Biochemist: The target is an antibiotic biosynthesis monooxygenase from Sulfolobaceae: MVSAIITYKVKSEKIKDFEEKAMAMIGLLRKNAKGLNDIKLYRNVEDFTEYIIYMEWENITELMEFPFYSYFKDIMEYGSKNVLIEKPKLRILG

The starting binder is an antibody Fv: VH: EVQLVESGGGLVQPGGSLRLSCAASGFIFIKSVMHWVRQAPGKGLEWVAATWVATGRTTYADSVKGRFTISADTSKNTAYLQMNSLRAEDTAVYYCARDLDFYSGDLGYWGQGTLVTVSS VL: DIQMTQSPSSLSASVGDRVTITCRASQSTGGWVAWYQQKPGKAPKLLIYSDSSLQSGVPSRFSGSRSGTDFTLTISSLQPEDFATYYCQQDDYPLTFGQGTKVEIK

Here is the predicted structure of the unmutated complex.
């Protein structure tokens, strides 16, 4: 069991677009991702441009593979500069 | 603290082979993406290869595809660059580097480099 | 592959000067830019990532920005330890570097 977070900094005018894409991606990961046990989206109530996606995976290999899924790339990474202030940061917790 | 120590450089004839090692410490190796970057004498930086240690995924610069193989051994906390069919233009200082973040492509930590000279 | 064209190739400046170095990407991409400093005989050191984010331990006189496919590293007040070669690097694989800018004492 391995936990990870992805931190996103979102342009204020793109908040709705980000949330829609993130929830679509979460739905696809829940349905299709091998080894995914839990995934949740959180927003910082003190800074509405900041989000965390929290995930629990069976093992580190399956966690490290998911960013290479074509639907993850197509939804979350393509055009990311148009939505994000900086690159997402992935932290593996354990 | 993060430390990366390259070894295995030296003089080799064209067409020869050489294996570089990068001994890593001060971080959890399996969580890392390891890179090789080279610099020919008096020239700029050229990225060579990367490996995602946890999955074994790799990617290469076109200039070395088919000749070089990047790998990692988690039991030894060591990354490798196997260099085959060496050419004079492969002469360079070879640095190993660790990505700042898992998918960032930002080379936050660097070794001291090891010199590879390909000459008759 | 994305080519990074860096300018100028060298410059001379005095301590206290404002220094600006530019990189241009060959195509509009989703890639982000990092900046590195390298002193003779030493490994490169990461200064800036994600176009404008300052790496830990790097002085605040360094800053980065983006305008379209043009990326800029600025040193607001040049210090003696800043005489070095600077490289930009885009992060869409395969990773590519600019050719470098040597900053020399005037």
């Amino acid at each position: 069991m391995v936990s990870a977070i992805i931190t996103y900094k979102v342009k204020s005018e793109k908040i709705k677009d980000f949330e829609e894409k993130a929830m679509a991606m979460i739905g696809l990961l829940r349905k299709n991702a091998k080894g995914l046990n839990d995934i949740k989206l959180y927003r910082n109530v003190e800074d509405f441009t900041e989000y965390i996606i929290y995930m629990e995976w069976e093992n580190i290999t399956e966690l490290m593979e998911f960013p290479f899924y074509s639907y993850f790339k197509d939804i979350m990474e393509y055009g990311s500069k148009n939505v994000l202030i900086e690159k997402p940061k992935l932290r593996i917790l354990g | 603290e993060v430390q990366l120590v390259e070894s295995g450089g030296g003089l080799v004839q064209p067409g020869g082979s050489l294996r570089l090692s990068c001994a890593a410490s001060g971080f959890i190796f399996i969580k890392s993406v390891m890179h090789w970057v080279r610099q020919a004498p008096g020239k700029g930086l050229e990225w060579v290869a990367a490996t995602w240690v946890a999955t074994g995924r790799t990617t290469y610069a076109d200039s070395v595809k088919g000749r070089f193989t990047i790998s990692a051994d988690t039991s030894k906390n060591t990354a490798y660059l196997q260099m085959n069919s060496l050419r004079a233009e492969d002469t360079a200082v070879y640095y190993c580097a660790r990505d700042l973040d898992f998918y960032s492509g930002d080379l936050g930590y660097w070794g001291q480099g090891t010199l590879v000279t390909v000459s008759s | 592959d994305i080519q990074m064209t860096q300018s100028p190739s060298s410059l001379s400046a005095s301590v206290g000067d404002r220094v600006t170095i530019t990189c241009r990407a060959s195509q509009s991409t989703g890639g982000w830019v990092a900046w590195y400093q390298q002193k003779p005989g030493k490994a490169p050191k990461l200064l800036i990532y994600s176009d404008s984010s300052l790496q830990s331990g790097v002085p605040s006189r360094f800053s980065g920005s983006r305008s379209g496919t043009d990326f800029t590293l600025t040193i607001s007040s040049l210090q003696p330890e800043d005489f070095a070669t600077y490289y930009c690097q885009q992060d869409d694989y395969p990773l590519t570097f600019g050719q470098g800018t040597k900053v020399e004492i005037k």

How does it sit?

Structural biologist: All the structures and binding effects here are computed, not measured, and may be mistaken. Numbering is sequential along each chain. Binder residues carry HC or LC, for heavy or light chain; unlabelled residues are the target's.

The HC loops cover a helical surface from I60 to F68 and a strand bearing L90 and I92, with HC R57 forming a salt bridge to E65. The LC meets a more polar region around K81, E86 and K87, where LC D91 and HC D106 both pair with K87.

Biochemist: The first variant combines HC D101S and LC S53Y. HC D101, in CDR-H3, rests against K89 and L90 and hydrogen-bonds to the L90 backbone; LC S53, in CDR-L2, hydrogen-bonds to E86. Keep it or drop it?

Structural biologist: Drop it; predicted binding suffers. LC Y53 keeps the bond to E86 and adds packing, but HC S101 only grazes K87, and HC Y103 leaves L90. Losing hold of the strand may be the cost, though the substitutions aren't separated.

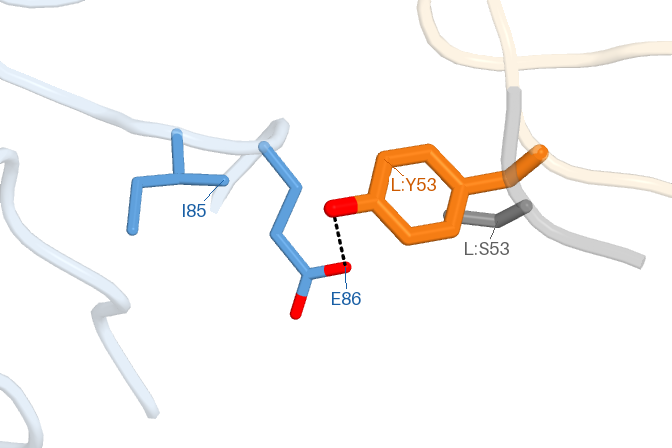
LC S53Y beside I85 and E86, with the old side chain gray, the new one orange and target residues blue. Dashes in these pictures mark polar contacts in a single prediction; some don't hold up in repeat predictions, and the text doesn't count them.

Biochemist: HC A54, in CDR-H2, nestles against I60 and M64, its backbone hydrogen-bonded to T61. Does HC A54T push affinity up or down?

Structural biologist: Down, in the prediction. Threonine still touches I60 and M64, but the T61 bond goes, as does HC I30's contact with I60. A branched side chain probably keeps the loop from settling so close to the helix.

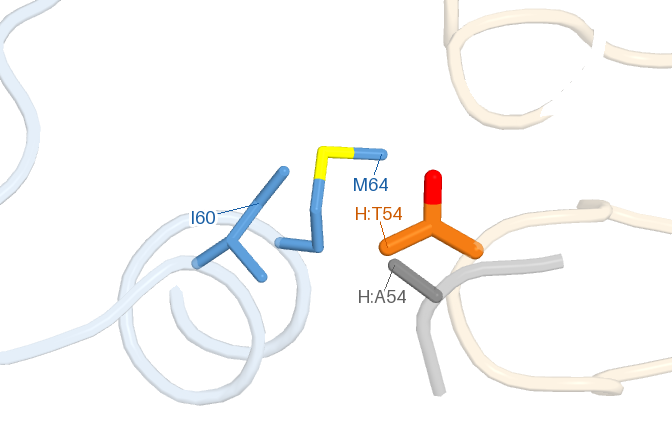
HC A54T with I60 and M64.

Biochemist: Its neighbour HC T55 lies against T61, M64 and E65. With HC T55A, does the binder hold on any differently?

Structural biologist: Not really; the modelled hold is about the same. Alanine gives up T61, and HC K31 loses its bond to the I92 backbone, while HC W52 gains M64 and HC F102 gains L63 and I92. These changes may offset each other. The starting design remains the running best.

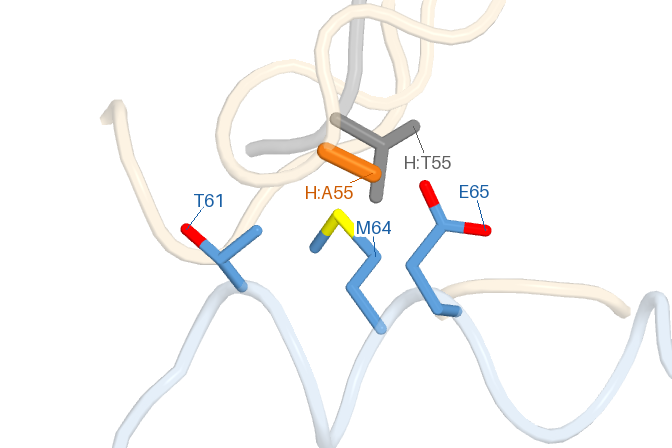
HC T55A with T61, M64 and E65.

Biochemist: HC F102 packs against M64 and L90, and the backbone of LC G31, in CDR-L1, bonds to K81. Is HC F102T with LC G31D favourable?

Structural biologist: Neutral, as predicted, so neither is carried forward. HC T102 still reaches M64 and L90, perhaps enough to replace the ring here. LC D31 only brushes K81, and LC D92 comes near the like-charged E77.

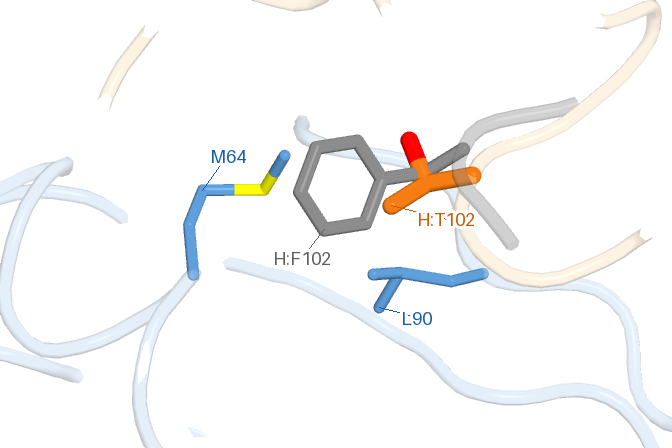
HC F102T with M64 and L90.

Biochemist: LC W32 covers K81, I85, E86 and K87, while LC D91, in CDR-L3, pairs with K87. Does binding get worse or better with LC W32A plus LC D91Y?

Structural biologist: Far worse, the prediction says. No reliable binding arrangement emerges, so there are no new contacts to interpret. A broad ring and a salt bridge vanish together, and this variant can't apportion the blame.

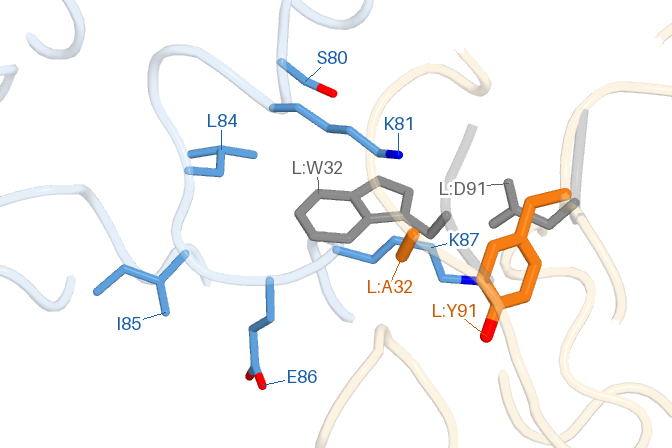
LC W32A and LC D91Y laid onto the earlier design's pose, near K81, I85, E86 and K87.

Biochemist: HC K31, in CDR-H1, touches I92 and hydrogen-bonds to its backbone. Any binding penalty from HC K31Y?

Structural biologist: None; it's a predicted bonus, and this becomes the running best. Tyrosine gives up the hydrogen bond but packs against both I60 and I92. An aromatic ring probably suits the space between these isoleucines better than a flexible, charged chain.

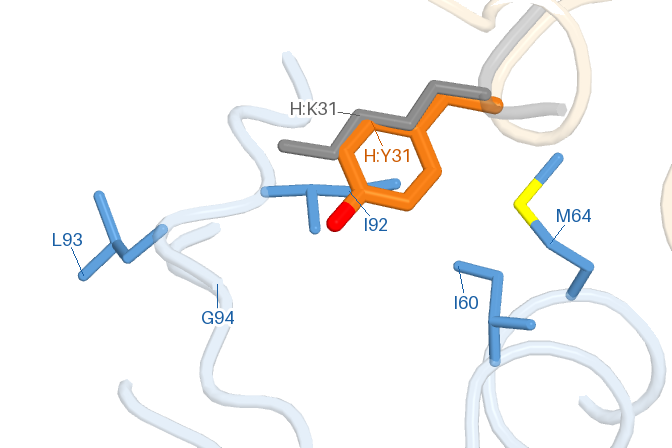
HC K31Y with I60, M64 and I92.

Biochemist: Next come HC Y103L and LC G30K. In the running best, HC Y103 has no consistent target contact, and the LC G30 backbone bonds to K81. Would you keep this variant?

Structural biologist: Keep it; predicted binding improves, making it the running best. HC L103 packs against I6, P67 and L90, and LC K30 forms a salt bridge with E77. HC W52, HC A54 and HC D101 also gain packing. Leucine plausibly fits the hydrophobic patch better, and lysine offers a complementary charge, but either or both could be responsible.

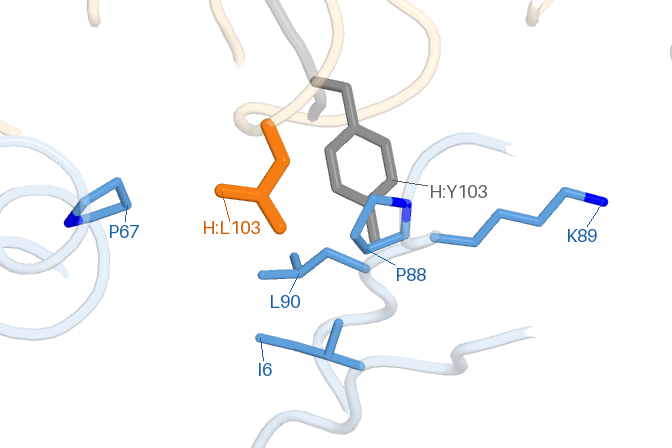
HC Y103L with I6, P67 and L90.

Biochemist: HC I30 touches I60, and HC F102 now sits among L63, M64, P67, L90 and I92. Do HC I30S and HC F102Y move affinity up or down?

Structural biologist: Neither direction, the prediction suggests, so the running best stands. HC S30 loses I60. HC Y102 packs only against M64 and L90 but adds a hydrogen bond to the M64 backbone. HC A54 loses I60 and T61, while HC Y31, HC R57 and HC D101 gain contacts, which may compensate.

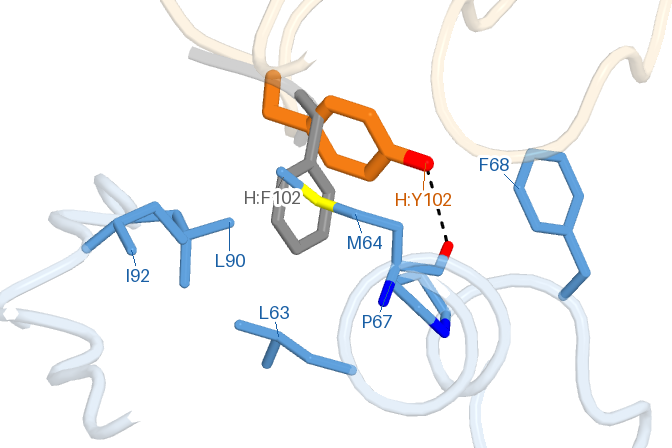
HC F102Y among L63, M64, P67, L90 and I92.

Biochemist: HC S32, in CDR-H1, only skims M64. If we swap in HC S32Y, does the hold change?

Structural biologist: Yes, it's predicted to hold on better, and this is the new running best. Tyrosine also only skims M64, so its own target contacts don't explain the gain. Elsewhere, HC R57 packs against E65 and LC K30 against Y78. The ring might act indirectly by supporting the loops.

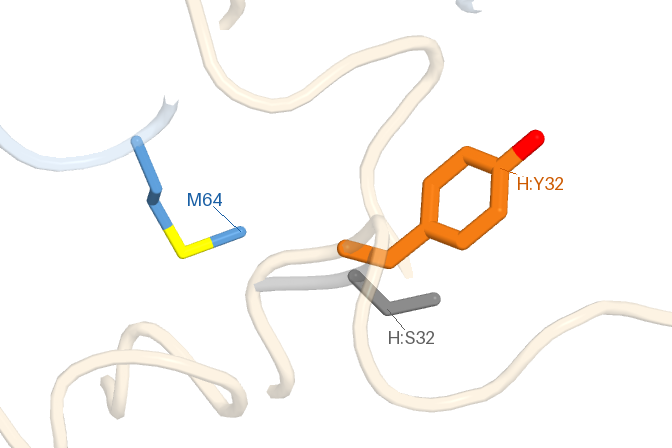
HC S32Y near M64.

Biochemist: LC D91 still has its salt bridge with K87. Is LC D91V a favourable change?

Structural biologist: No, strongly unfavourable in the model. Valine makes no lasting target contact, HC D101 lets go of L90, and HC W52 loses M64. The charge pair probably helps position the whole Fv.

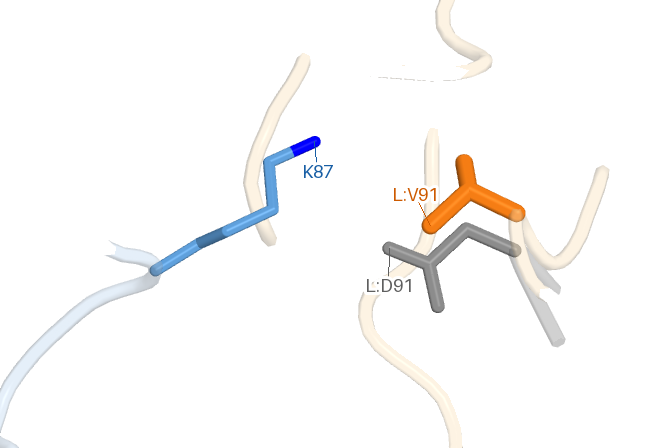
LC D91V with K87.

Biochemist: LC G31 bonds to K81 through its backbone. Is binding worse or better with LC G31P?

Structural biologist: Most likely neither, going by the prediction. Proline preserves the backbone bond, suggesting the loop doesn't need glycine's flexibility. The running best is unchanged.

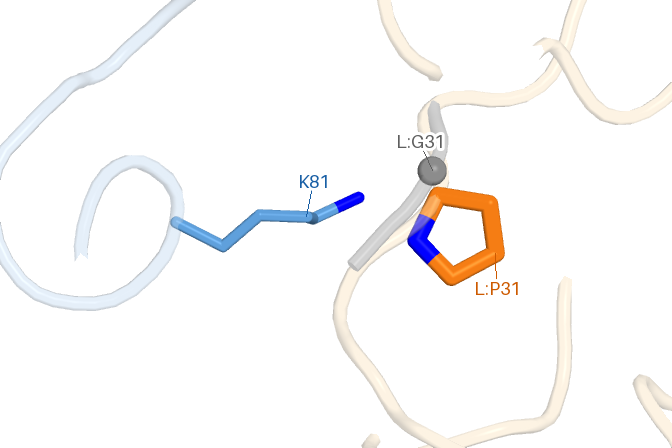
LC G31P with K81.

Biochemist: And at that same glycine, bonded to K81, any penalty from LC G31R?

Structural biologist: None predicted, and no bonus either, so glycine stays. Arginine trades the K81 bond for a salt bridge with E77 but approaches the positive K87, against which LC D91 now also packs. Attraction and repulsion may cancel, or this position may simply matter little.

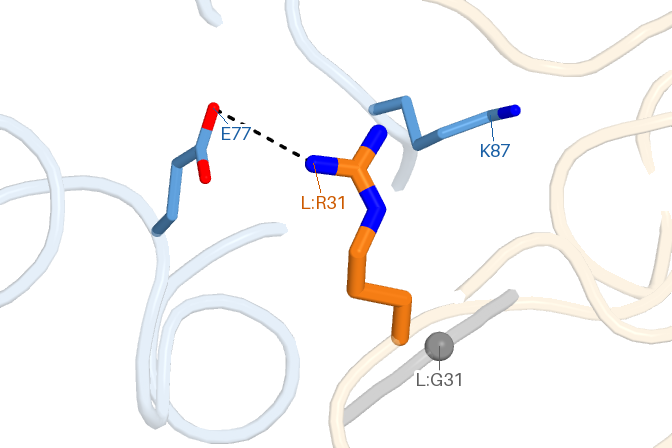
LC G31R with E77 and K87.

Biochemist: LC W32 now spans K81, L84, I85, E86 and K87. Keep or drop LC W32S?

Structural biologist: Drop it; binding is expected to suffer. Serine hydrogen-bonds to K87, and LC S50 packs against that lysine, but the ring's broad coverage is gone. LC K30 also leaves Y78, and HC R57 loses packing against E65. A small polar group apparently can't replace so much surface.

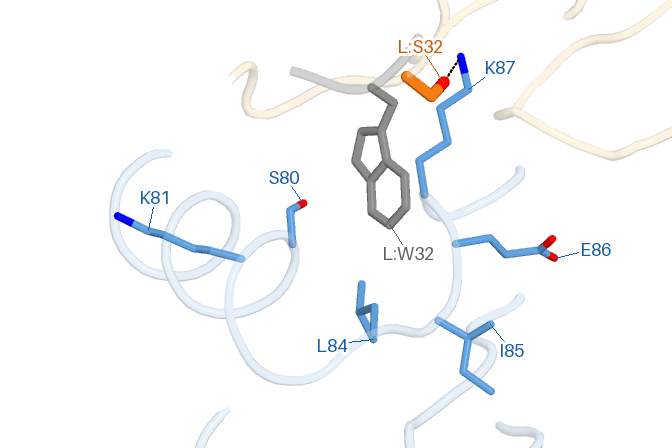
LC W32S with K81, L84, I85, E86 and K87.

Biochemist: HC R57, in CDR-H2, lies against E65 and F68 and forms a salt bridge with E65. Does HC R57K send affinity up or down?

Structural biologist: Down, and sharply, in the prediction. Lysine keeps F68 but loses E65 altogether. Positive charge alone seems insufficient; arginine's longer reach and flat guanidinium group probably let it engage both residues.

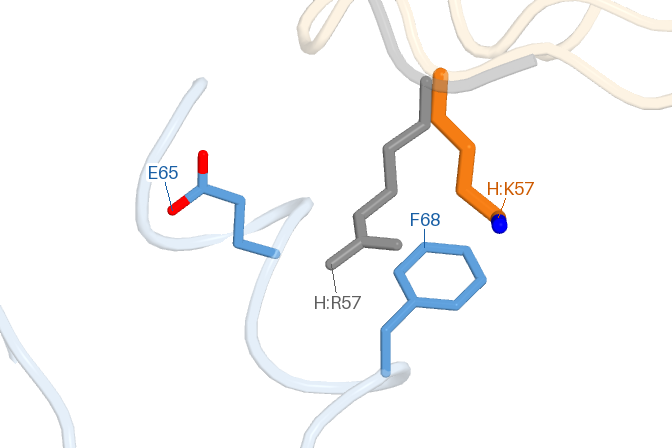
HC R57K with E65 and F68.

Biochemist: What about LC D91Y alone, replacing the aspartate paired with K87? Does the binder hold on differently?

Structural biologist: Yes, it loses much of its predicted hold. Tyrosine packs against K87 but can't form the salt bridge. HC F102, HC L103 and HC S104 gain contacts, while HC W52 loses M64, HC A54 loses I60 and HC D101 loses its L90 bond. Packing apparently can't stand in for the charge, and this substitution could by itself account for the earlier result with LC W32A.

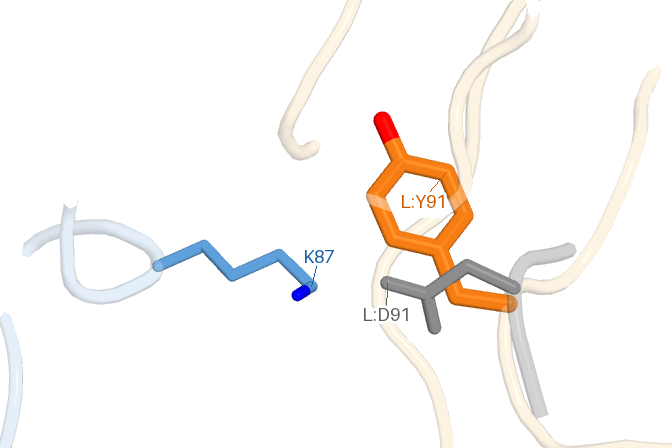
LC D91Y with K87.

Biochemist: Is LC D91R, at that same partner of K87, favourable for binding?

Structural biologist: No, it's predicted to be highly unfavourable, and the model finds no dependable pose. Arginine would put positive charge beside K87. Since uncharged valine and tyrosine also fare badly, the shared cause is probably the missing carboxylate.

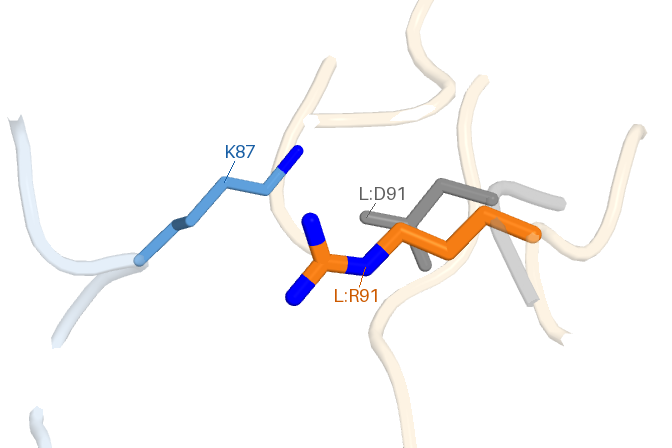
LC D91R with K87.

Biochemist: Which design is best overall?

Structural biologist: The one carrying HC K31Y, HC S32Y, HC Y103L and LC G30K. Its predicted binding is far better than the starting design's, and its interface is modelled with confidence.

Its sequences are: VH: EVQLVESGGGLVQPGGSLRLSCAASGFIFIYYVMHWVRQAPGKGLEWVAATWVATGRTTYADSVKGRFTISADTSKNTAYLQMNSLRAEDTAVYYCARDLDFLSGDLGYWGQGTLVTVSS VL: DIQMTQSPSSLSASVGDRVTITCRASQSTKGWVAWYQQKPGKAPKLLIYSDSSLQSGVPSRFSGSRSGTDFTLTISSLQPEDFATYYCQQDDYPLTFGQGTKVEIK

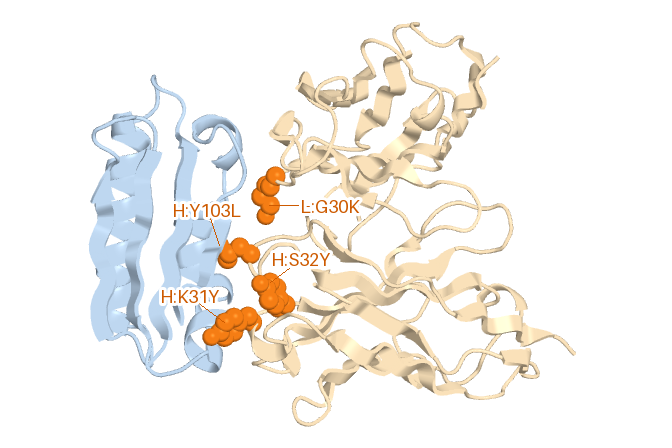
The whole final complex, with the target pale blue, the binder pale orange and side chains that differ from the start as orange spheres.

Biochemist: So what does this target want from a binder?

Structural biologist: The predictions favour hydrophobic packing supported by specific salt bridges: aspartate at LC 91 for K87, and arginine at HC 57 for E65. They favour tryptophan at LC 32 across K81 and the L84 to K87 loop, tyrosine at HC 31 between I60 and I92, and a small alanine at HC 54 against the helix. Tyrosine at HC 32 also helps, perhaps indirectly.

Leucine at HC 103, facing I6, P67 and L90, and lysine at LC 30, finally resting against Y78, are supported only as a pair. Aspartate at HC 101 looks worth retaining for its bond to the L90 backbone, though that evidence also comes from a double substitution. HC 55 and LC 31 appear tolerant, as does HC 102 within the pairs tried.

The predictions argue against crowding HC 54, shrinking LC W32, exchanging HC R57 even for lysine, or removing the negative charge at LC 91.